# Fitting a nanobody to a RelE/ParE family toxin

A glutamate projects from a loop of the target into a cluster of nanobody side chains: a threonine, a tyrosine, an arginine and a leucine. The target is a RelE/ParE family toxin from a type II toxin-antitoxin system of Phaeodactylibacter, and the binder is a nanobody of 113 residues.

Target sequence: MVKKYKVRITPKARQDLSQIVQYLRRSESNTVATNVKRGIMEAIGRLETYPESHEAFKEISTEQVVFRRMLKWEYKIVYTVDKEELVVLVVKIYHSHQRQEEIIDELKS

Starting nanobody: DVQLQASGGGSVQAGGSLRLSCVASQNIFSFFTLGWYRQVPGSQRERVALIFGDVTNYAGSVEGRFTISRDNAKNSIYLQMNNLKPEDSAVYYCRAGHSDSYWGQGTQVTVSS

Computed backbone of the complex, before any changes:
């Protein structure tokens, strides 16, 4: 039986996405920004099934918190899974060129 | 080893109010599903209220009377319980969940007629 998860984006991750969209509007076009936003949101939506099929993000996971990571194009989407309440929380969205130690520091704060 | 400390229970007459608090030992609330559950002896633990991301969800029996809230700076969640009824009497537990669940020890709420 395939379990269906409620997928939600934290306020911080929503801010991340807004910043990506704003950057793309300035550096590319409104069309590119809209397409990237839609693609990221569609990828996030697919986490409602089999959210544990993506690899654990061991570099930032701790004994207390297991983070998972999904790729969409050059964007990385970091999330957690609550198997009891069937909830996926997207906690960070970032471009692959962003330094990983900054991401780790932010998630630990 | 995440520890949750629940407090704020007590005895109150029907119609009264109580506010429950749950404090986490570590700064982890942003990444978890957080919630309050309650249990009377001999029954299964039931969900009362959840908060995940910016969404809240309530059991039908408490909707409009109870409010869950979160203060990430204090690593705390709260349950404001208004217009309490005798059927709200139970041990209340807080939970922080991801792949495993972390539970508080519980705090007793007793509502008298």

That glutamate is target Glu85, which forms an acidic patch with Asp82 and Glu84. Numbering runs sequentially along each chain and follows no antibody scheme. All structures and binding effects described here are computed predictions, not measurements.

Each candidate is built on the running best, initially the starting nanobody, and its replacements carry forward only if it takes over that role.

## The acidic patch and its surroundings

Changing threonine 33 to asparagine gives far weaker computed binding. In the binder's CDR1 loop, Thr33 hydrogen-bonds to target Asp82 and rests against both Asp82 and Glu85. Asparagine can also form hydrogen bonds, but its different reach and shape may not suit this spot. The candidate has no reliable pose from which to read new contacts, and it is dropped.

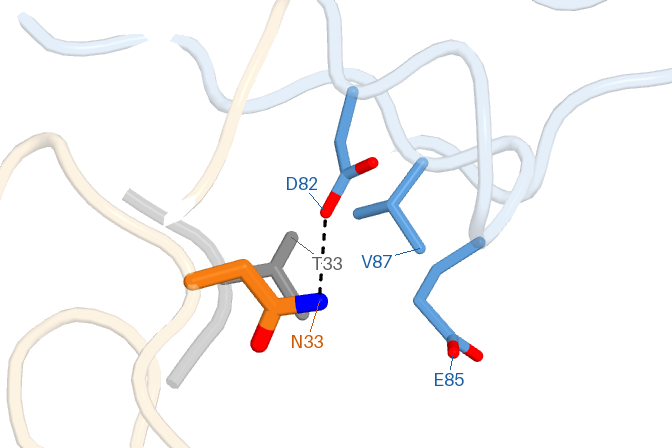
Threonine 33 to asparagine, with the old side chain in gray, the new one in orange and target Asp82, Glu85 and Val87 in blue. In every panel, a dashed line is a polar contact in that particular model; the discussion ignores those that don't recur across predictions.

Phenylalanine 52 to arginine plus tyrosine 102 to serine, versus the running best: a large predicted advantage to the running best. Phe52 in CDR2 lies against target Arg8 and Val87, while Tyr102 in CDR3 hydrogen-bonds to the backbone of target Gln64. The new arginine could repel Arg8, and serine may fall short of that backbone. The candidate cannot be placed reliably, and either replacement could be responsible.

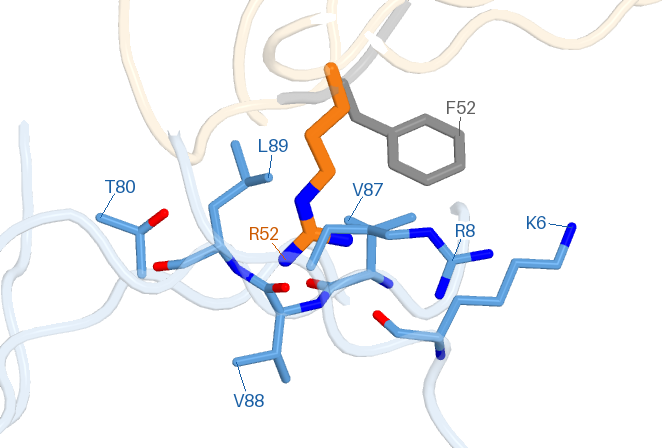
Phenylalanine 52 to arginine, laid onto the earlier design's pose, near target Lys6, Arg8, Val87 and Leu89.

The candidate with isoleucine 28 to leucine is classed as neutral for predicted affinity. Ile28 in CDR1 only grazes target Val65, whereas leucine settles against it. The closer hydrophobic contact brings no evident benefit, so isoleucine stays.

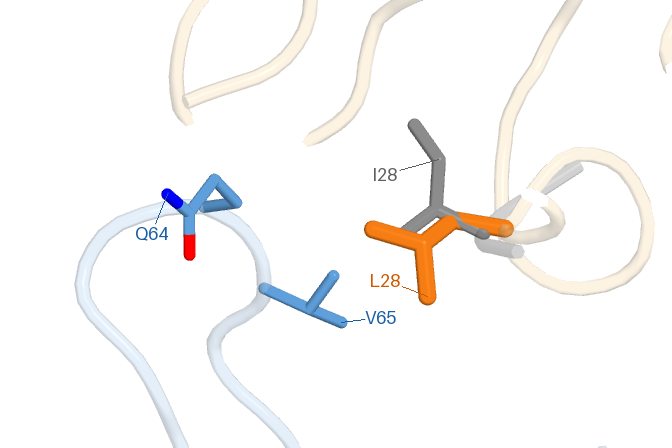
Isoleucine 28 to leucine, beside target Gln64 and Val65.

According to the prediction, glutamine 26 to glutamate with glycine 53 to leucine makes the binder far worse at holding the target. Gln26 in CDR1 has no stable target contact, and Gly53 in CDR2 just brushes target Leu89. A bulky leucine may crowd the interface, but no dependable pose emerges, and its effect cannot be separated from that of the added charge.

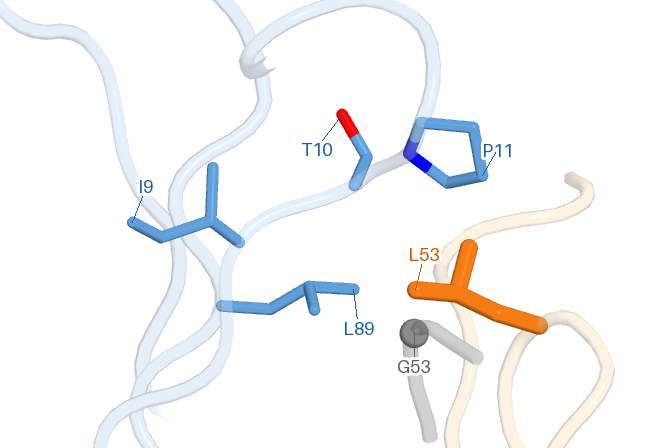
Glycine 53 to leucine, with target Ile9, Thr10, Pro11 and Leu89.

Computed for leucine 50 to tyrosine: weaker binding. Leu50 in CDR2 leans on target Glu85, which is also held by the binder's framework residues Tyr37 and Arg47. An aromatic ring may be too large for this arrangement, although the candidate's pose is uncertain.

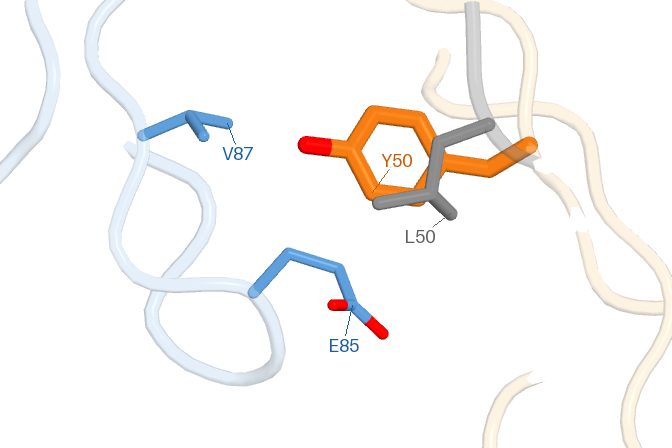
Leucine 50 to tyrosine, near target Glu85 and Val87.

When arginine 95 to asparagine is set against the running best, predicted binding strongly favors the running best. Arg95 in CDR3 forms salt bridges with target Asp82 and Glu84 and lies along the latter. The candidate finds no convincing pose, plausibly because a short, neutral side chain cannot supply that charge pairing.

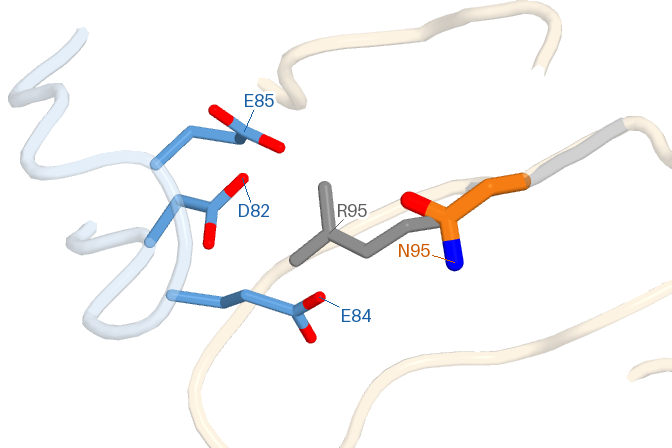
Arginine 95 to asparagine, superimposed on the earlier design's pose, with target Asp82, Glu84 and Glu85.

For leucine 50 to valine, the predicted classification is affinity-reducing. Valine remains hydrophobic but is shorter, so it may not reach target Glu85 as leucine does. No trustworthy pose is available to check this.

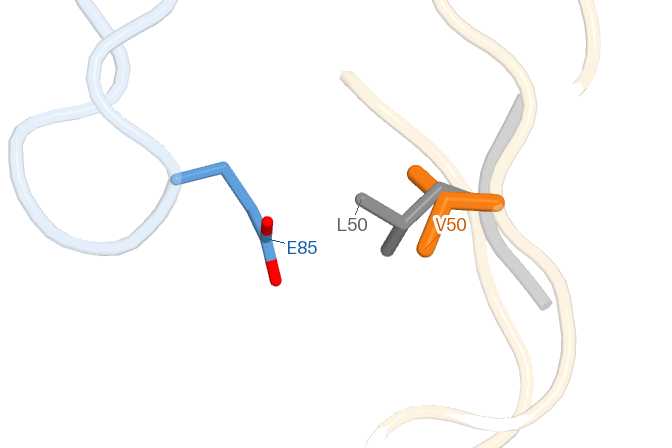
Leucine 50 to valine, beside target Glu85.

The prediction for leucine 50 to isoleucine is a binder worse at holding the target, again without a settled pose. Isoleucine matches leucine in size but branches closer to the backbone. Together with tyrosine and valine, it suggests that the fit against target Glu85 depends on leucine's particular shape.

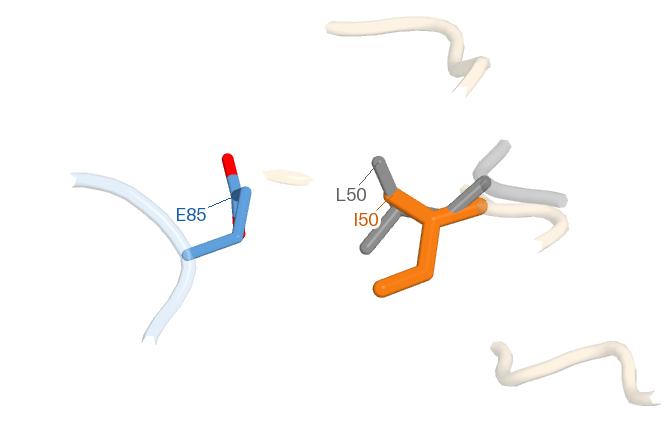
Leucine 50 to isoleucine, beside target Glu85.

Computed binding is far weaker with aspartate 54 to arginine. Asp54 in CDR2 sits against target Pro11 and forms a salt bridge with target Arg14. The new contacts are uncertain, but reversing the charge probably turns an attraction into a repulsion.

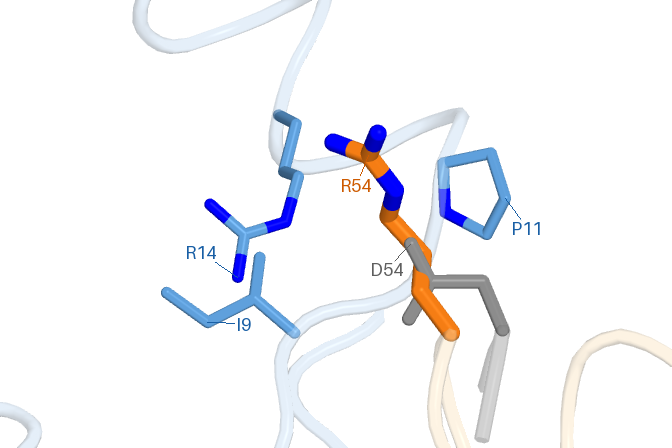
Aspartate 54 to arginine, with target Ile9, Pro11 and Arg14.

Phenylalanine 32 to tryptophan plus histidine 98 to tryptophan, compared with the running best, is at a large disadvantage in predicted binding. Phe32 in CDR1 touches target Val65. His98 in CDR3 rests on target Val65 and Val66 and hydrogen-bonds to the target backbone at Gln64 and Lys83. Either tryptophan might be too bulky here, and the candidate offers no reliable pose to examine.

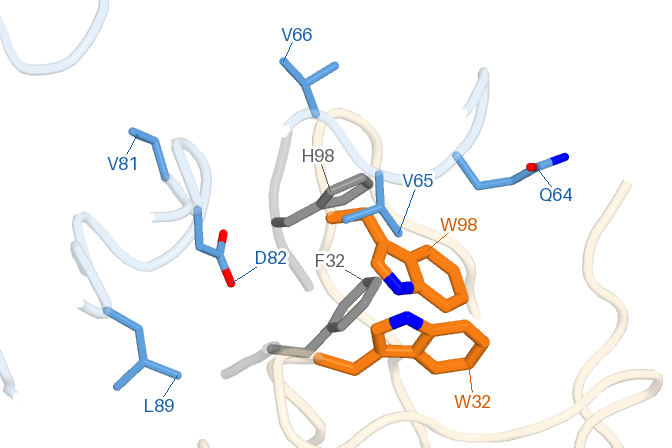
Phenylalanine 32 to tryptophan and histidine 98 to tryptophan, near target Gln64, Val65, Val66 and Asp82.

Arginine 95 to lysine is classed as strongly affinity-reducing in the prediction, with no clear pose. Lysine keeps the positive charge, so charge alone appears insufficient. Arginine's broad guanidinium group can probably span target Asp82 and Glu84 in a way that neither lysine nor asparagine can.

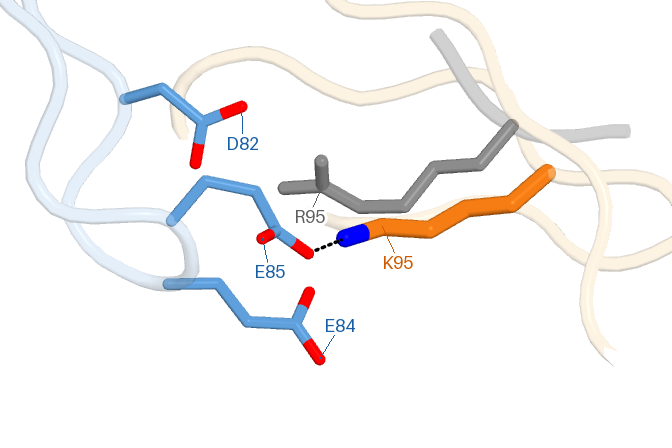
Arginine 95 to lysine, with target Asp82, Glu84 and Glu85.

## The strands facing CDR2 and CDR1

According to the prediction, valine 55 to serine makes the binder better at holding the target. Val55 in CDR2 presses against target Arg8, whereas serine hydrogen-bonds to it. A hydroxyl is likely a more suitable neighbor for this charged side chain than valine's methyl groups. This candidate becomes the running best.

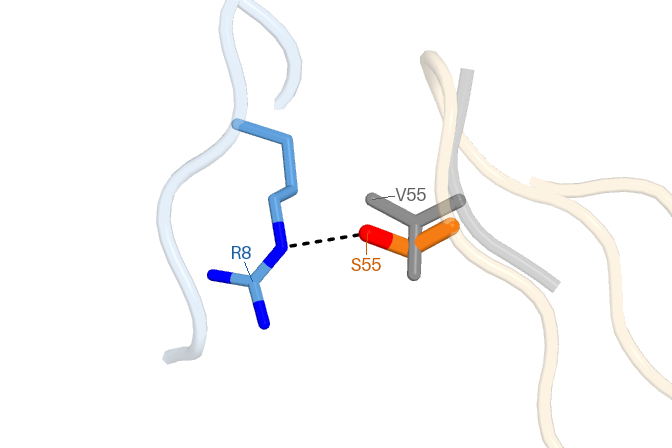
Valine 55 to serine, beside target Arg8.

Computed for phenylalanine 31 to tyrosine with threonine 33 to tyrosine: far weaker binding. Phe31 in CDR1 nestles among target Phe67, Val91 and Leu107, and its backbone hydrogen-bonds to target Thr80. An added hydroxyl may be unwelcome in that hydrophobic pocket, while a ring at binder position 33 may crowd target Asp82. The pose is unresolved, and neither effect is isolated.

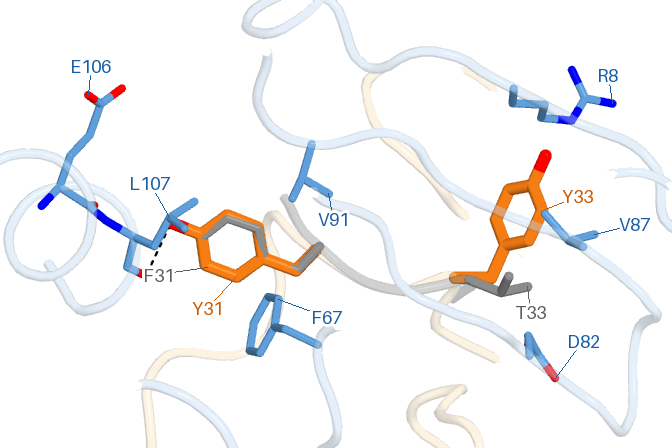
Phenylalanine 31 to tyrosine and threonine 33 to tyrosine, with target Phe67, Asp82, Val87, Val91 and Leu107.

Threonine 33 to valine versus the running best: the predicted advantage goes to the running best. Valine has nearly the same shape, stays against target Asp82 and Glu85, and adds contact with target Val87. Binder His98 also gains a backbone hydrogen bond with target Lys83. These gains apparently fail to repay the lost hydrogen bond between threonine's hydroxyl and Asp82.

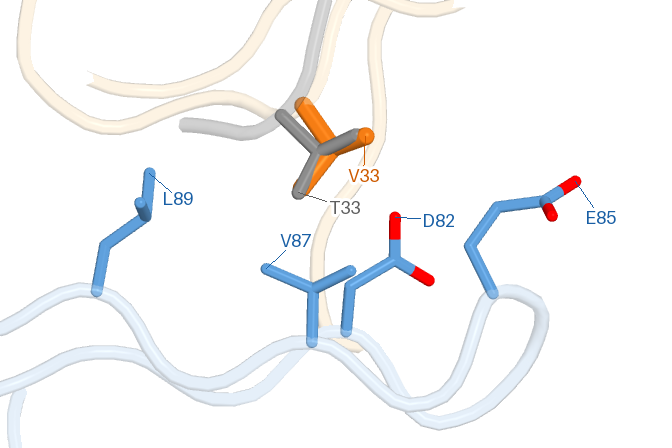
Threonine 33 to valine, near target Asp82, Glu85, Val87 and Leu89.

## CDR3 beside target Gln64 and Val65

The candidate with histidine 98 to serine is classed as affinity-enhancing in the prediction. In the running best, His98 lies against target Gln64 and Val65 and hydrogen-bonds to the Gln64 backbone. Serine only skims these residues and target Val81, Asp82 and Lys83, so the contacts do not explain the gain. Ser98 joins Ser55 in the new running best.

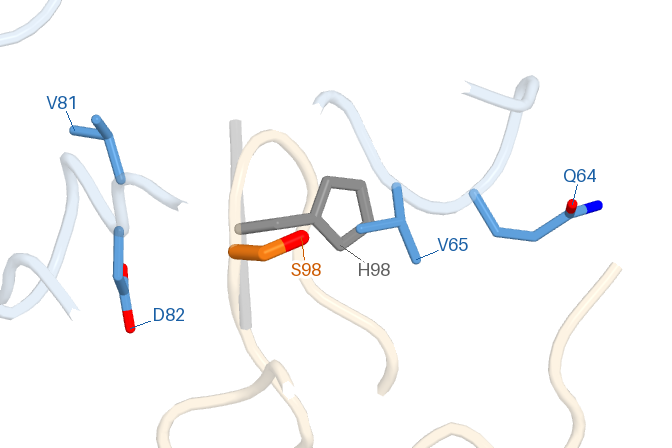
Histidine 98 to serine, with target Gln64, Val65, Val81 and Asp82.

Serine 98 to arginine is predicted to leave the binder worse at holding the target. Arginine reaches target Val66, but binder Val2 and Tyr102 lose their contact with target Gln64, and binder Phe32 loses target Val65. The long side chain seems to unsettle its neighbors, and serine is retained.

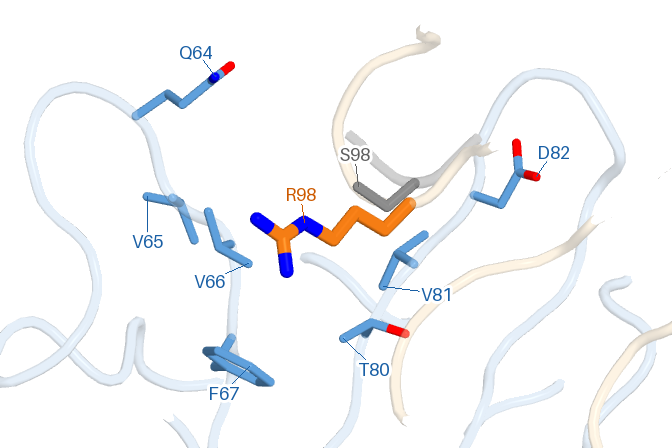
Serine 98 to arginine, near target Gln64, Val65, Val66 and Phe67.

## Across the target's strands

Glycine 53 to alanine together with asparagine 57 to glutamate gives tighter computed binding. In CDR2, Gly53 hardly reaches target Thr10 and Leu89, whereas alanine rests on Thr10. Asn57 has no lasting target contact, but Glu57 forms a salt bridge with target Lys6. Binder Phe52 also gains contact with target Leu89. Both closer packing and charge pairing may contribute, though their shares are unknown. Both replacements enter the running best.

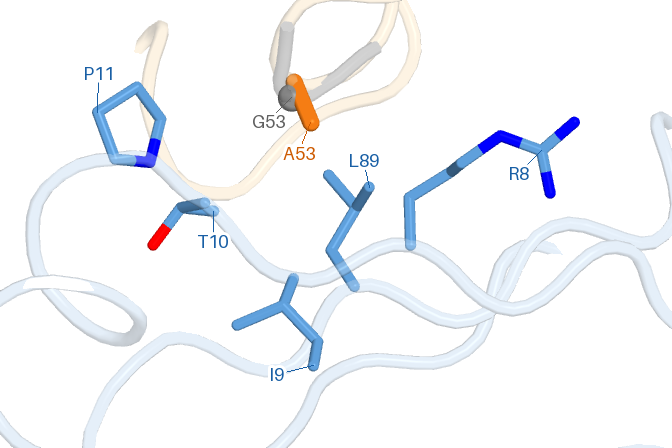
Glycine 53 to alanine, with target Arg8, Thr10, Pro11 and Leu89.

With aspartate 54 to valine and serine 98 to tyrosine, the comparison of predicted binding favors the running best. Valine still touches target Pro11 but gives up the salt bridge to target Arg14. Tyrosine meets target Val65, while binder Val2, Phe52 and Ser99 lose contact with target Gln64, Leu89 and Val66, respectively. The missing charge, the extra bulk or both could account for the decline.

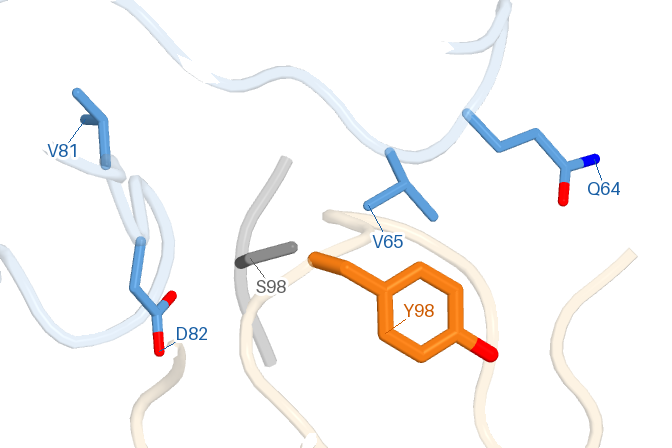
Serine 98 to tyrosine, near target Gln64, Val65, Val81 and Asp82.

For threonine 33 to isoleucine, the predicted classification is strongly affinity-reducing. Isoleucine contacts target Asp82, Val87 and Leu89 but cannot make threonine's hydrogen bond. Backbone hydrogen bonds also disappear between binder Phe31 and target Thr80 and between binder Ser99 and target Val81, and binder Phe52 parts from target Lys6. The larger side chain may wedge the surfaces apart, which would explain a heavier cost than valine's.

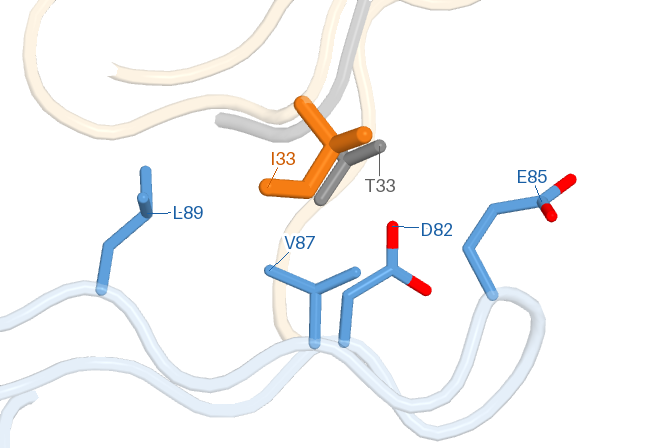
Threonine 33 to isoleucine, with target Asp82, Glu85, Val87 and Leu89.

## The whole interface

The best design overall carries valine 55 to serine, histidine 98 to serine, glycine 53 to alanine and asparagine 57 to glutamate. Its interface is modelled with confidence, and its predicted binding is far better than that of the starting nanobody.

Final nanobody: DVQLQASGGGSVQAGGSLRLSCVASQNIFSFFTLGWYRQVPGSQRERVALIFADSTEYAGSVEGRFTISRDNAKNSIYLQMNNLKPEDSAVYYCRAGSSDSYWGQGTQVTVSS

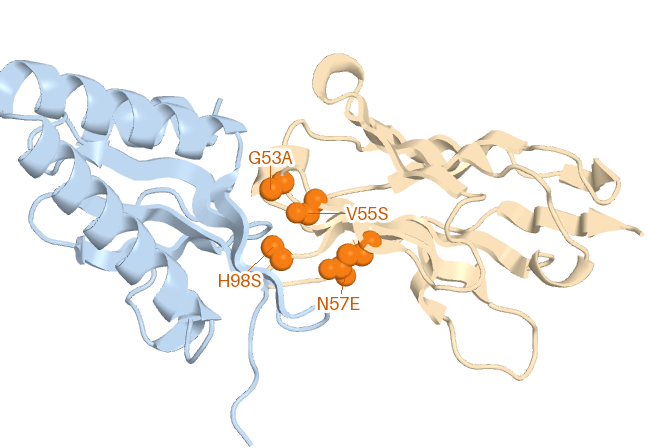
The whole final complex, with the target in pale blue, the binder in pale orange and the side chains that differ from the start as orange spheres.

The predictions favor a binder that meets the target's acidic patch precisely: threonine at 33 for its compact shape and hydroxyl, arginine at 95 to span target Asp82 and Glu84, and leucine at 50 against target Glu85, alongside binder Tyr37 and Arg47. Binder Phe31 and Phe52 supply hydrophobic contact with the target's strands, although neither is replaced on its own.

Toward the target's basic residues, the favored CDR2 is polar and acidic, with Asp54 facing target Arg14, Ser55 facing target Arg8 and Glu57 facing target Lys6. The evidence for Glu57 is shared with the small alanine at 53. At binder position 98, serine fares best among the residues tried.

The predictions argue against bulk at 98, a positive charge at 54, loss of the hydroxyl at 33, and even conservative replacements at 50 and 95. They also disfavor added hydrophobic contact that comes at the price of an existing hydrogen bond or salt bridge.